# Fitting a nanobody to TusC, side chain by side chain

The target is TusC from *Yersinia pestis*: MARKRIAFIFTQGPHGSSAGREGLDALLATSALSEDIGVFFISDGVLQLLPQQQPEKILARNYIATFGVLPLYDVENCYLCERSLQQRGLSKMADWILDVTVLSPADLRRELGTYDVVLTF

The binder starts as this nanobody: EVQLVESGGGLVQPGGSLTLSCAASGSISSIFLMAWYRQAPGKKRELVAGILGNDFPHYMDSVKGRFTISRDNAKNSVYLQMNSLRAEDTAVYYCAALERGGRRRARGVSYWGQGTLVTVSS

Predicted complex (target, then binder):
């Protein structure tokens, strides 16, 4: 039985926009249908995977969307754009909230090419 | 190795409450996410609720507002408080733990408990 391969691309950061949360909600809903899912973080989207920097008391009021739940849904194919990290001064050895594969832009394009449907957020 | 032991299942009337417990033992330092799944007869096992690291709960829409997941780090235990139970909540409930592995990626749950039966029936 052939499954659709569906790519979710996150391009925007976690603050100042609801795109990350909307995309995560769509991703989780799609995972319930047993589709093959790939998750790609590029541009400001790489910021979605940084740990919450909130140990202050006011941050307890805010349950920020976190991609850390993806393993509960058996979503394993998560990719981070190497150039996007370099442009933002971020190490690929950062303490990401997910296990990710860091790919060059060329390798990202190649991997994206294996997907039937691509959704961008 | 990690062992997970569930308890607290039983028979309850609609509208009733139960608290499930899951005690974790063994090499638990690498566990970053604990969760409850359930499987009703003839259905696929489904996620109910999870708790990430330091008390970040996550709930499926079907249980949000009725169930509460919590963790007691001193007892290495996770709990599921189930209120306003409905017949459709009848299932075997499984505790699950997810381990952060170096080169191994999670392909789902790393460790499962044996399950505890919850029956909601008039």

The site centres on a helical stretch of TusC carrying V69, P71, L72 and Y73. Binder residues L33, A35, L47 and L98 surround target L72, while binder Y37 hydrogen-bonds to its backbone. Target Y73 rests against binder L47, H58 and M60, and the acidic target E76 meets binder R107.

Residues are numbered sequentially along each chain, not by an antibody scheme. Every change is made to the nanobody, starting from the best design so far, the incumbent. All structures and binding effects here come from computation, not experiment.

## 1. What does P57Y do in CDR2?

P57Y is a predicted loss. The proline has no stable contact with TusC, and the tyrosine variant cannot be placed reliably, so contacts do not explain the result. The starting design remains the incumbent.

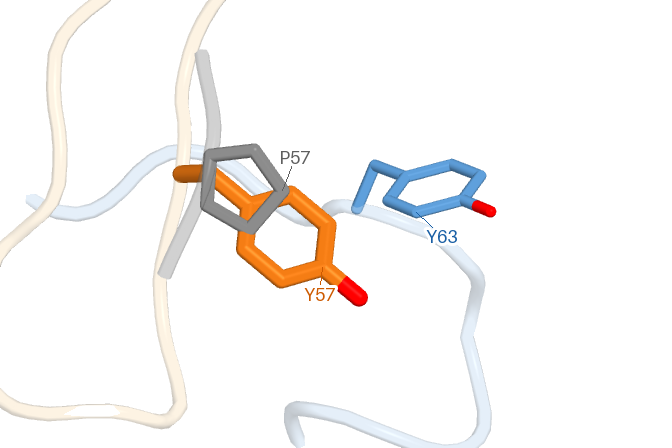
P57Y near target Y63, with the old side chain in gray, the new one in orange and the target in blue. Here and below, any dashes link polar atoms that lie close in one sampled model; the text follows the consensus of the predictions, so the two can differ.

## 2. How does L33V/H58Q/A106K fare?

The trio is predicted to be tolerated, but offers no advantage and is not kept. In the incumbent, L33 leans on target L72, H58 packs against target V69 and Y73 and hydrogen-bonds to the latter, and A106 grazes target E76. Valine stays hydrophobic and glutamine can still hydrogen-bond, which may preserve those roles, though the new pose is uncertain.

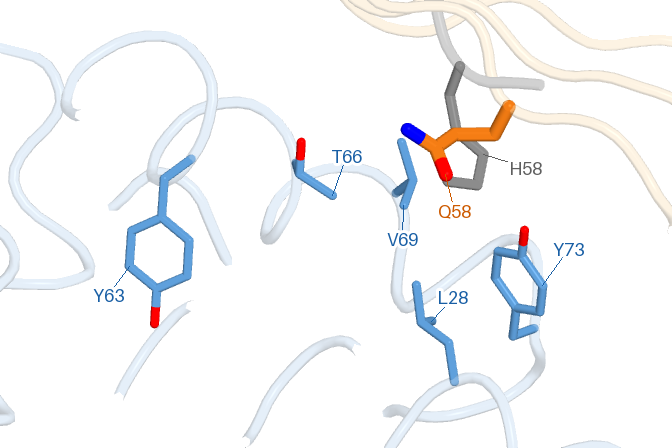
H58Q with target L28, Y63, T66, V69 and Y73.

## 3. What comes of H58Y/G101N?

The modelled interaction gets weaker. Tyrosine puts a larger ring where histidine meets target V69 and Y73, while asparagine replaces a CDR3 glycine that only brushes target D99. With no dependable pose, either change could be responsible.

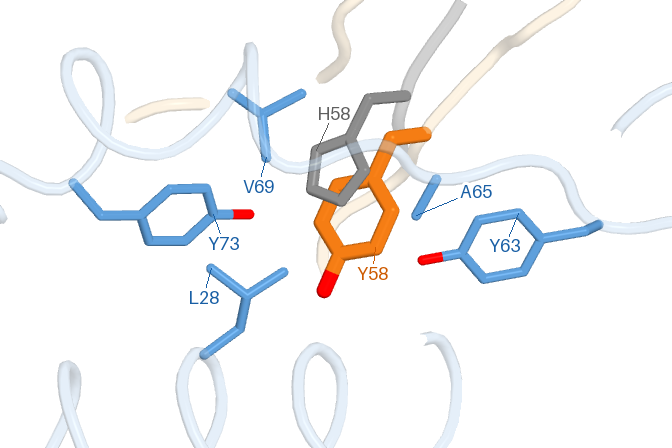
H58Y with target L28, Y63, A65, V69 and Y73.

## 4. What happens with A106K/R107Y/G108R?

This CDR3 rewrite is predicted to be harmful. Binder R107 lies against target E76 and hydrogen-bonds to it through its own backbone, while A106 and G108 make only glancing contact. Extra positive charge might seem to suit an acidic neighbour, but this combination yields no trustworthy pose.

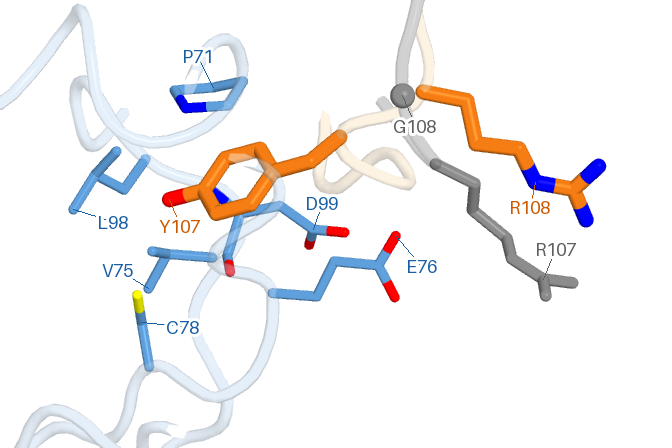
R107Y/G108R with target P71, V75, E76, C78, L98 and D99, the old binder overlaid on the new pose.

## 5. What does H58F do alone?

H58F brings a large predicted loss. Phenylalanine keeps a flat ring but lacks the nitrogens that let histidine hydrogen-bond to target Y73. The variant's placement is unresolved, but because the change comes alone, it is reasonable to infer that this position needs more than aromatic packing.

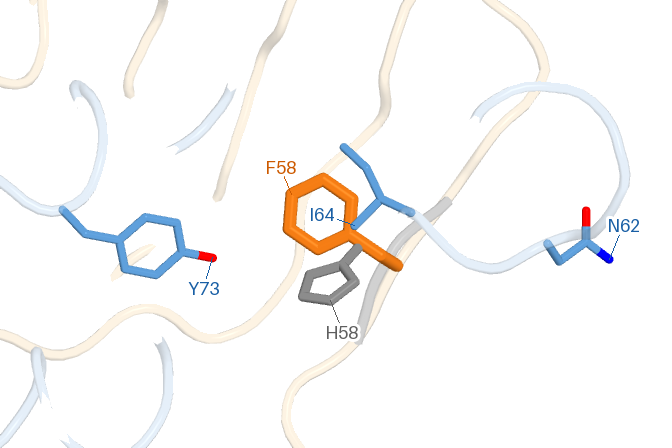
H58F with target N62, I64 and Y73, the old binder overlaid on the new pose.

## 6. How does A35L/F56I/P57W compare?

It is probably a predicted loss. Binder A35 sits against target L72, whereas F56 and P57 have no lasting contacts. Leucine may crowd the space that alanine leaves for target L72, though simultaneous changes and an uncertain pose leave that untested.

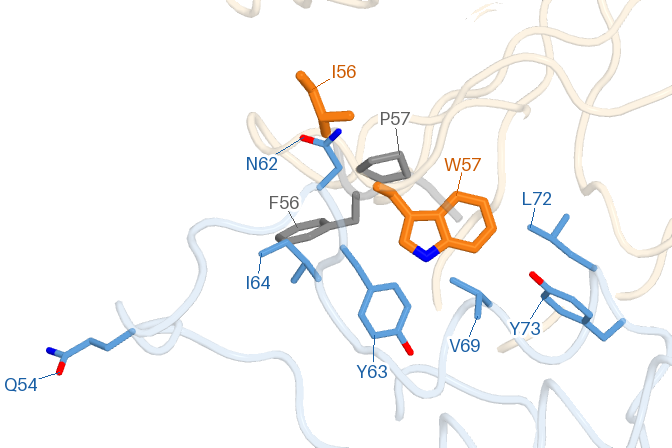
F56I/P57W with target Q54, N62, Y63, I64, V69, L72 and Y73.

## 7. What is the effect of R100Y/R105L?

The pair is predicted to be damaging. Both CDR3 arginines skim target D99, and R100 also brushes target W96 and I97. The variant has no reliable pose, but removing positive charges near an aspartate may cost attraction even where direct contact is light.

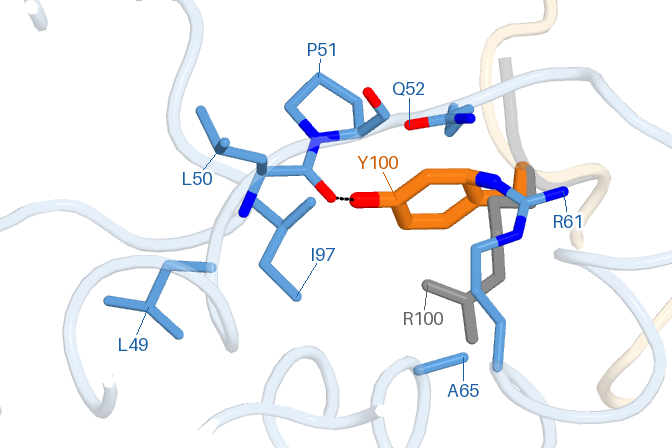
R100Y with target L49, L50, P51, Q52, R61, A65 and I97, the old binder overlaid on the new pose.

## 8. Where does I28T/A106P lead?

It is predicted to be harmless, and the incumbent stays. Position 28 has no steady contact either way, and proline gives up alanine's faint touch on target E76. Elsewhere, binder D55, R100 and R105 gain salt bridges to target R61, D99 and E76 respectively, while H58 stops packing against target Y73. New salt bridges need not add up to a predicted gain.

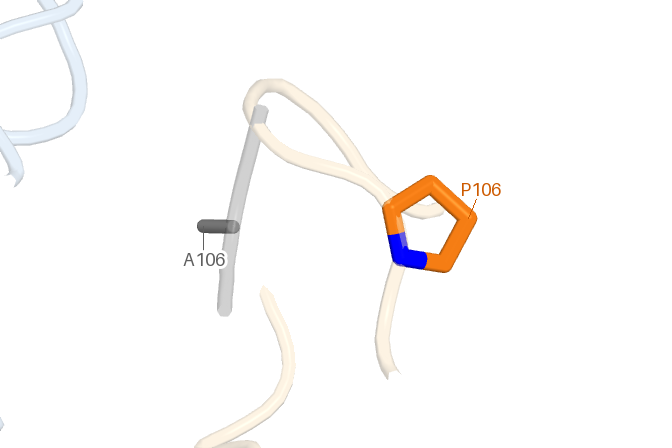
A106P, the old binder overlaid on the new pose, with no target residue close enough to draw.

## 9. What does L33W/R100Y/R104H do?

The modelled interaction gets much weaker, and no convincing pose emerges. Tryptophan may be too bulky for the spot where L33 meets target L72. However, the variant also loses the charges of R100, near target D99, and R104, which has no regular partner, so the blame cannot be assigned.

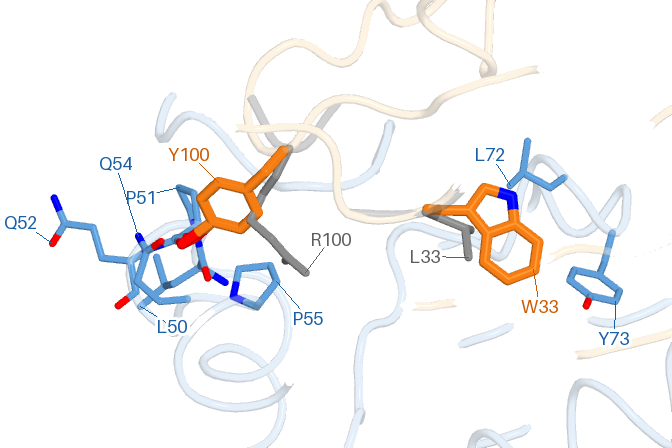
L33W/R100Y with target L50, P51, Q52, Q54, P55, L72 and Y73, the old binder overlaid on the new pose.

## 10. How does R107H/G108K turn out?

This pair is a predicted loss. Histidine replaces the long arginine lying against target E76 with a short ring, and lysine replaces a glycine that grazes target P71, D74 and E76. Their new contacts are too uncertain to explain the result.

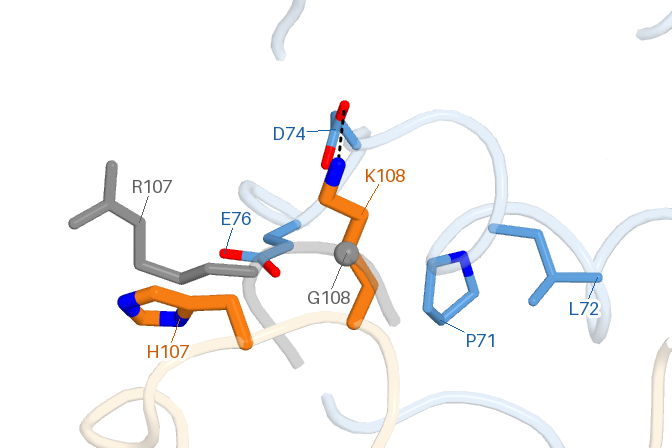
R107H/G108K with target P71, L72, D74 and E76.

## 11. What follows from P57R/R105K?

The changes are predicted to be tolerated, without displacing the incumbent. Position 57 still has no steady partner, and the light touch at 105 moves from target D99 to E76. Binder K44 and R104 gain salt bridges to target E35 and D99 respectively, and F56 settles against target T66, while R107 loses its packing on target E76.

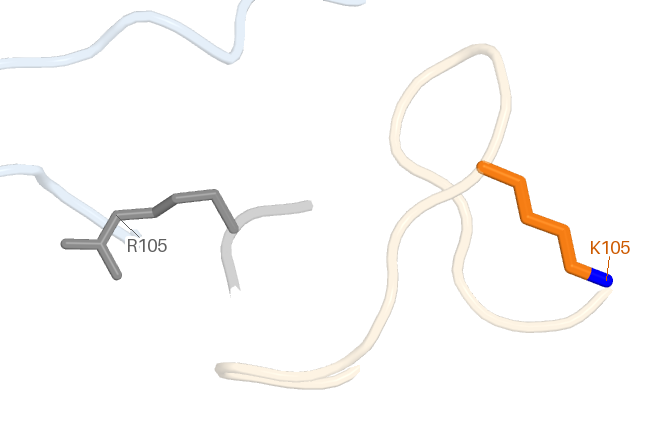
R105K, the old binder overlaid on the new pose, with no target residue near enough to show.

## 12. What about H58K/R105T/R107Y?

The combination is predicted to be harmful. A flexible, charged lysine replaces the histidine bonded to target Y73, and the arginines near target D99 and E76 both go. The helix contact and the acidic edge could each suffer, and there is no firm pose to tell them apart.

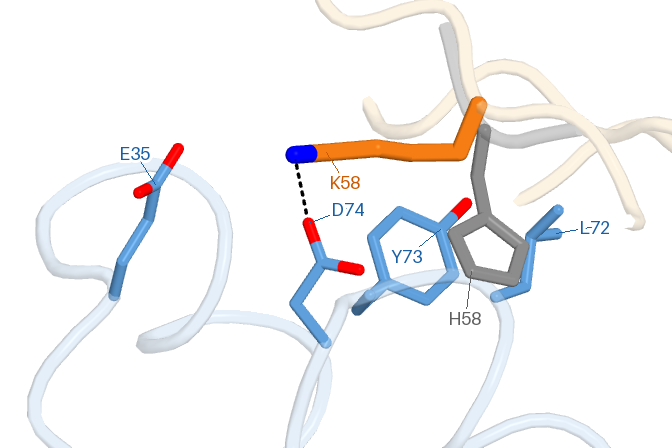
H58K with target E35, L72, Y73 and D74, the old binder overlaid on the new pose.

## 13. How does P57A/R107W perform?

The modelled interaction gets weaker, leaving the pose in doubt. Binder P57 has no stable contact to lose, but R107 packs against target E76, where a broad, rigid ring may fit poorly. Losing proline's backbone constraint could also contribute.

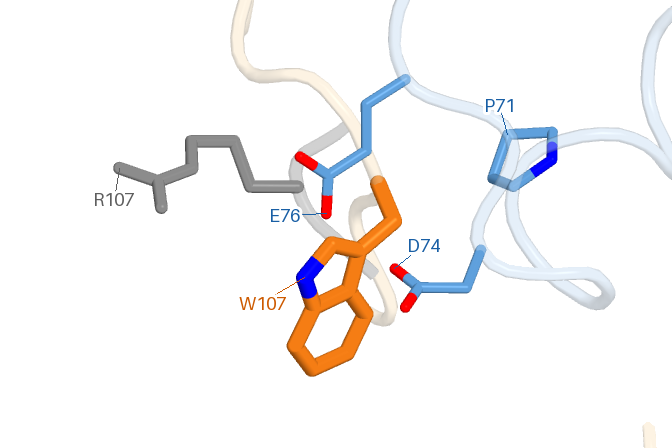
R107W with target P71, D74 and E76, the old binder overlaid on the new pose.

## 14. What does P57M do by itself?

P57M is predicted to be damaging, though with some doubt. The proline makes no consistent target contact, and the methionine variant cannot be positioned with confidence. As with tyrosine here, the contacts offer no explanation.

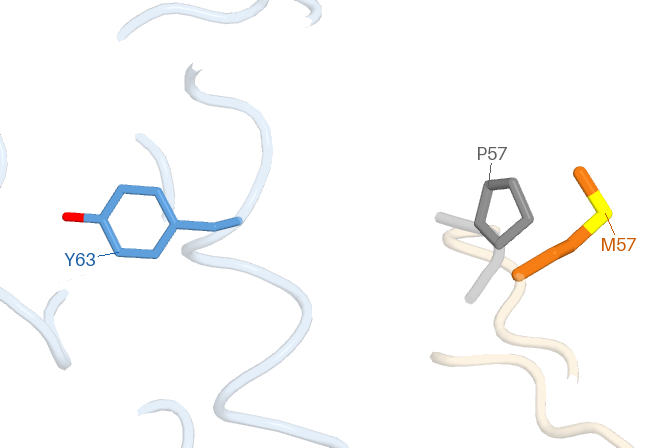
P57M near target Y63.

## 15. What does F32Y do in CDR1?

F32Y is a predicted gain and becomes the incumbent. Phenylalanine grazes target G68 and P71, tyrosine grazes only P71, and binder R107 stops packing against target E76. The added hydroxyl makes no identified hydrogen bond to TusC, so the contacts do not account for the gain.

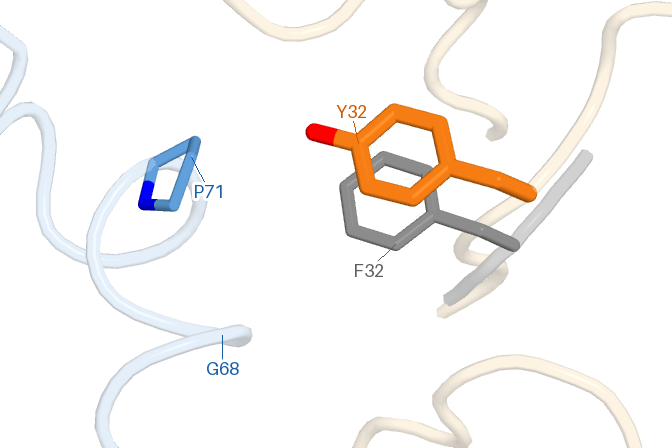
F32Y with target G68 and P71.

## 16. How does L33I/R107M/G108R fare?

The set is predicted to be advantageous and is carried forward with F32Y. In the previous incumbent, R107 only brushes target E76, which hydrogen-bonds to the backbone of G108. Now M107 packs against target P71, E76, L98 and D99, and R108 forms a salt bridge with E76. Binder I33 keeps leucine's contact with target L72 but not with V69.

The pose also shifts. Binder R105 gains a salt bridge to target D95 and a hydrogen bond to the backbone of target W96. Binder A35 and L98 come off target L72, and F56 leaves target A65.

One reading is a division of labour, with flexible methionine supplying packing and its neighbour supplying charge. No change is isolated, however, and G108R also appears in the predicted loss of trial 4, so it is no guarantee of a gain.

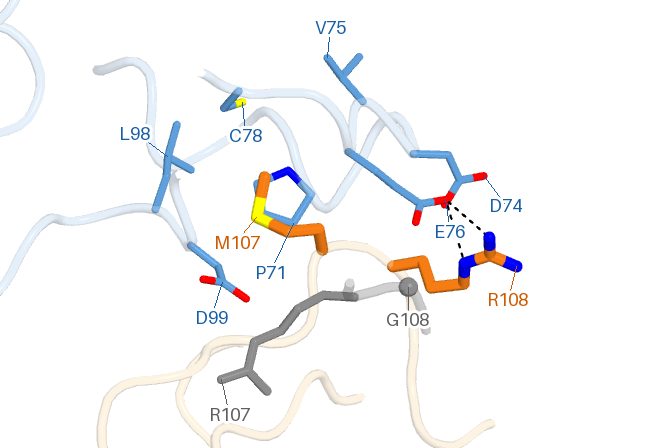
R107M/G108R with target P71, D74, V75, E76, C78, L98 and D99.

## 17. What comes of L98W/R108K?

The modelled interaction gets stronger, and both changes join the incumbent. Binder L98 packs only against target P71, whereas tryptophan spans P71 and L72. Lysine keeps the salt bridge to target E76 and also packs against it. Binder I33 adds contact with target P71, and H58 with target L72. The broad indole plausibly fills out this hydrophobic patch, although the lysine may share the credit.

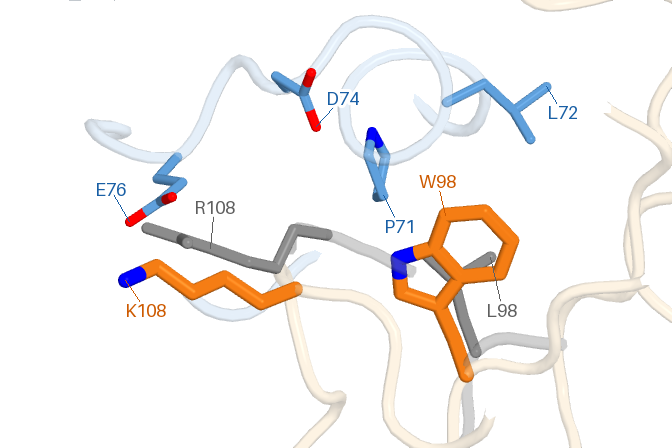
L98W/R108K with target P71, L72, D74 and E76.

## 18. What is the effect of L52Q/W98T?

The pair brings a large predicted loss. Binder L52 covers target G68 and V69, and W98 covers target P71 and L72. Glutamine brings a polar amide to that nonpolar surface, and threonine is far smaller than tryptophan. Lost hydrophobic packing is a likely cause, though no reliable pose confirms it.

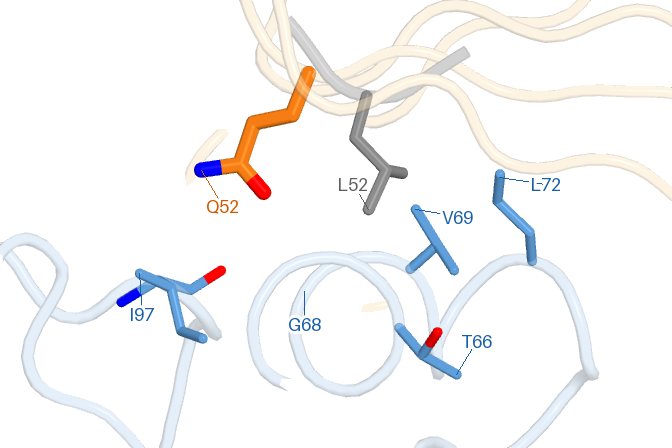
L52Q with target T66, G68, V69, L72 and I97.

## 19. What does R103W do in CDR3?

R103W is probably a predicted loss and is not kept. Arginine packs against target M93 and hydrogen-bonds to its backbone, while tryptophan retains only the packing. Binder F56 gains contact with target R61, and R104 bonds to the backbone of target V100, but these apparently do not make up the difference.

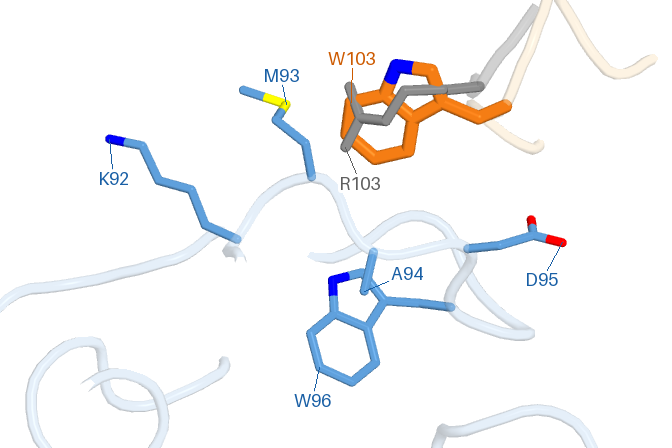
R103W with target K92, M93, A94, D95 and W96.

## What TusC wants from a binder

The best design carries F32Y/L33I/L98W/R107M/G108K, a large predicted gain over the start: EVQLVESGGGLVQPGGSLTLSCAASGSISSIYIMAWYRQAPGKKRELVAGILGNDFPHYMDSVKGRFTISRDNAKNSVYLQMNSLRAEDTAVYYCAAWERGGRRRAMKVSYWGQGTLVTVSS

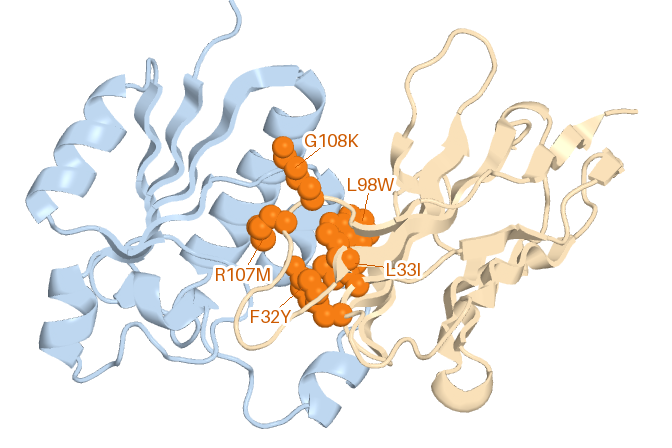
The final complex, with TusC in pale blue, the nanobody in pale orange and side chains that differ from the start as orange spheres.

The predictions favor hydrophobic cover for the target helix. In the confidently modelled final interface, binder I33 and W98 meet target P71 and L72, L52 covers target G68 and V69, and framework L47 and M60 meet target Y73. Binder Y37 hydrogen-bonds to the backbone of target L72, and H58 to target Y73. Position 58 seems to suit a modestly sized polar side chain, with glutamine tolerated in one combination. Tyrosine is favored at 32, for reasons the contacts leave open.

Beside the helix, the predictions favor a positively charged CDR3. Binder R100 and R105 pair with target D95, R104 with target D99, and K108 with target E76. Binder R103 bonds to the backbone of target M93, while M107 supplies flexible packing between target P71 and L98.

The clearest things to avoid are phenylalanine at 58 and tyrosine at 57, and probably methionine at 57 and tryptophan at 103, each tested alone. Combined changes also argue against rings at 107, tryptophan at 33, stripping out CDR3 arginines, and polar replacements for the hydrophobic side chains at 52 and 98.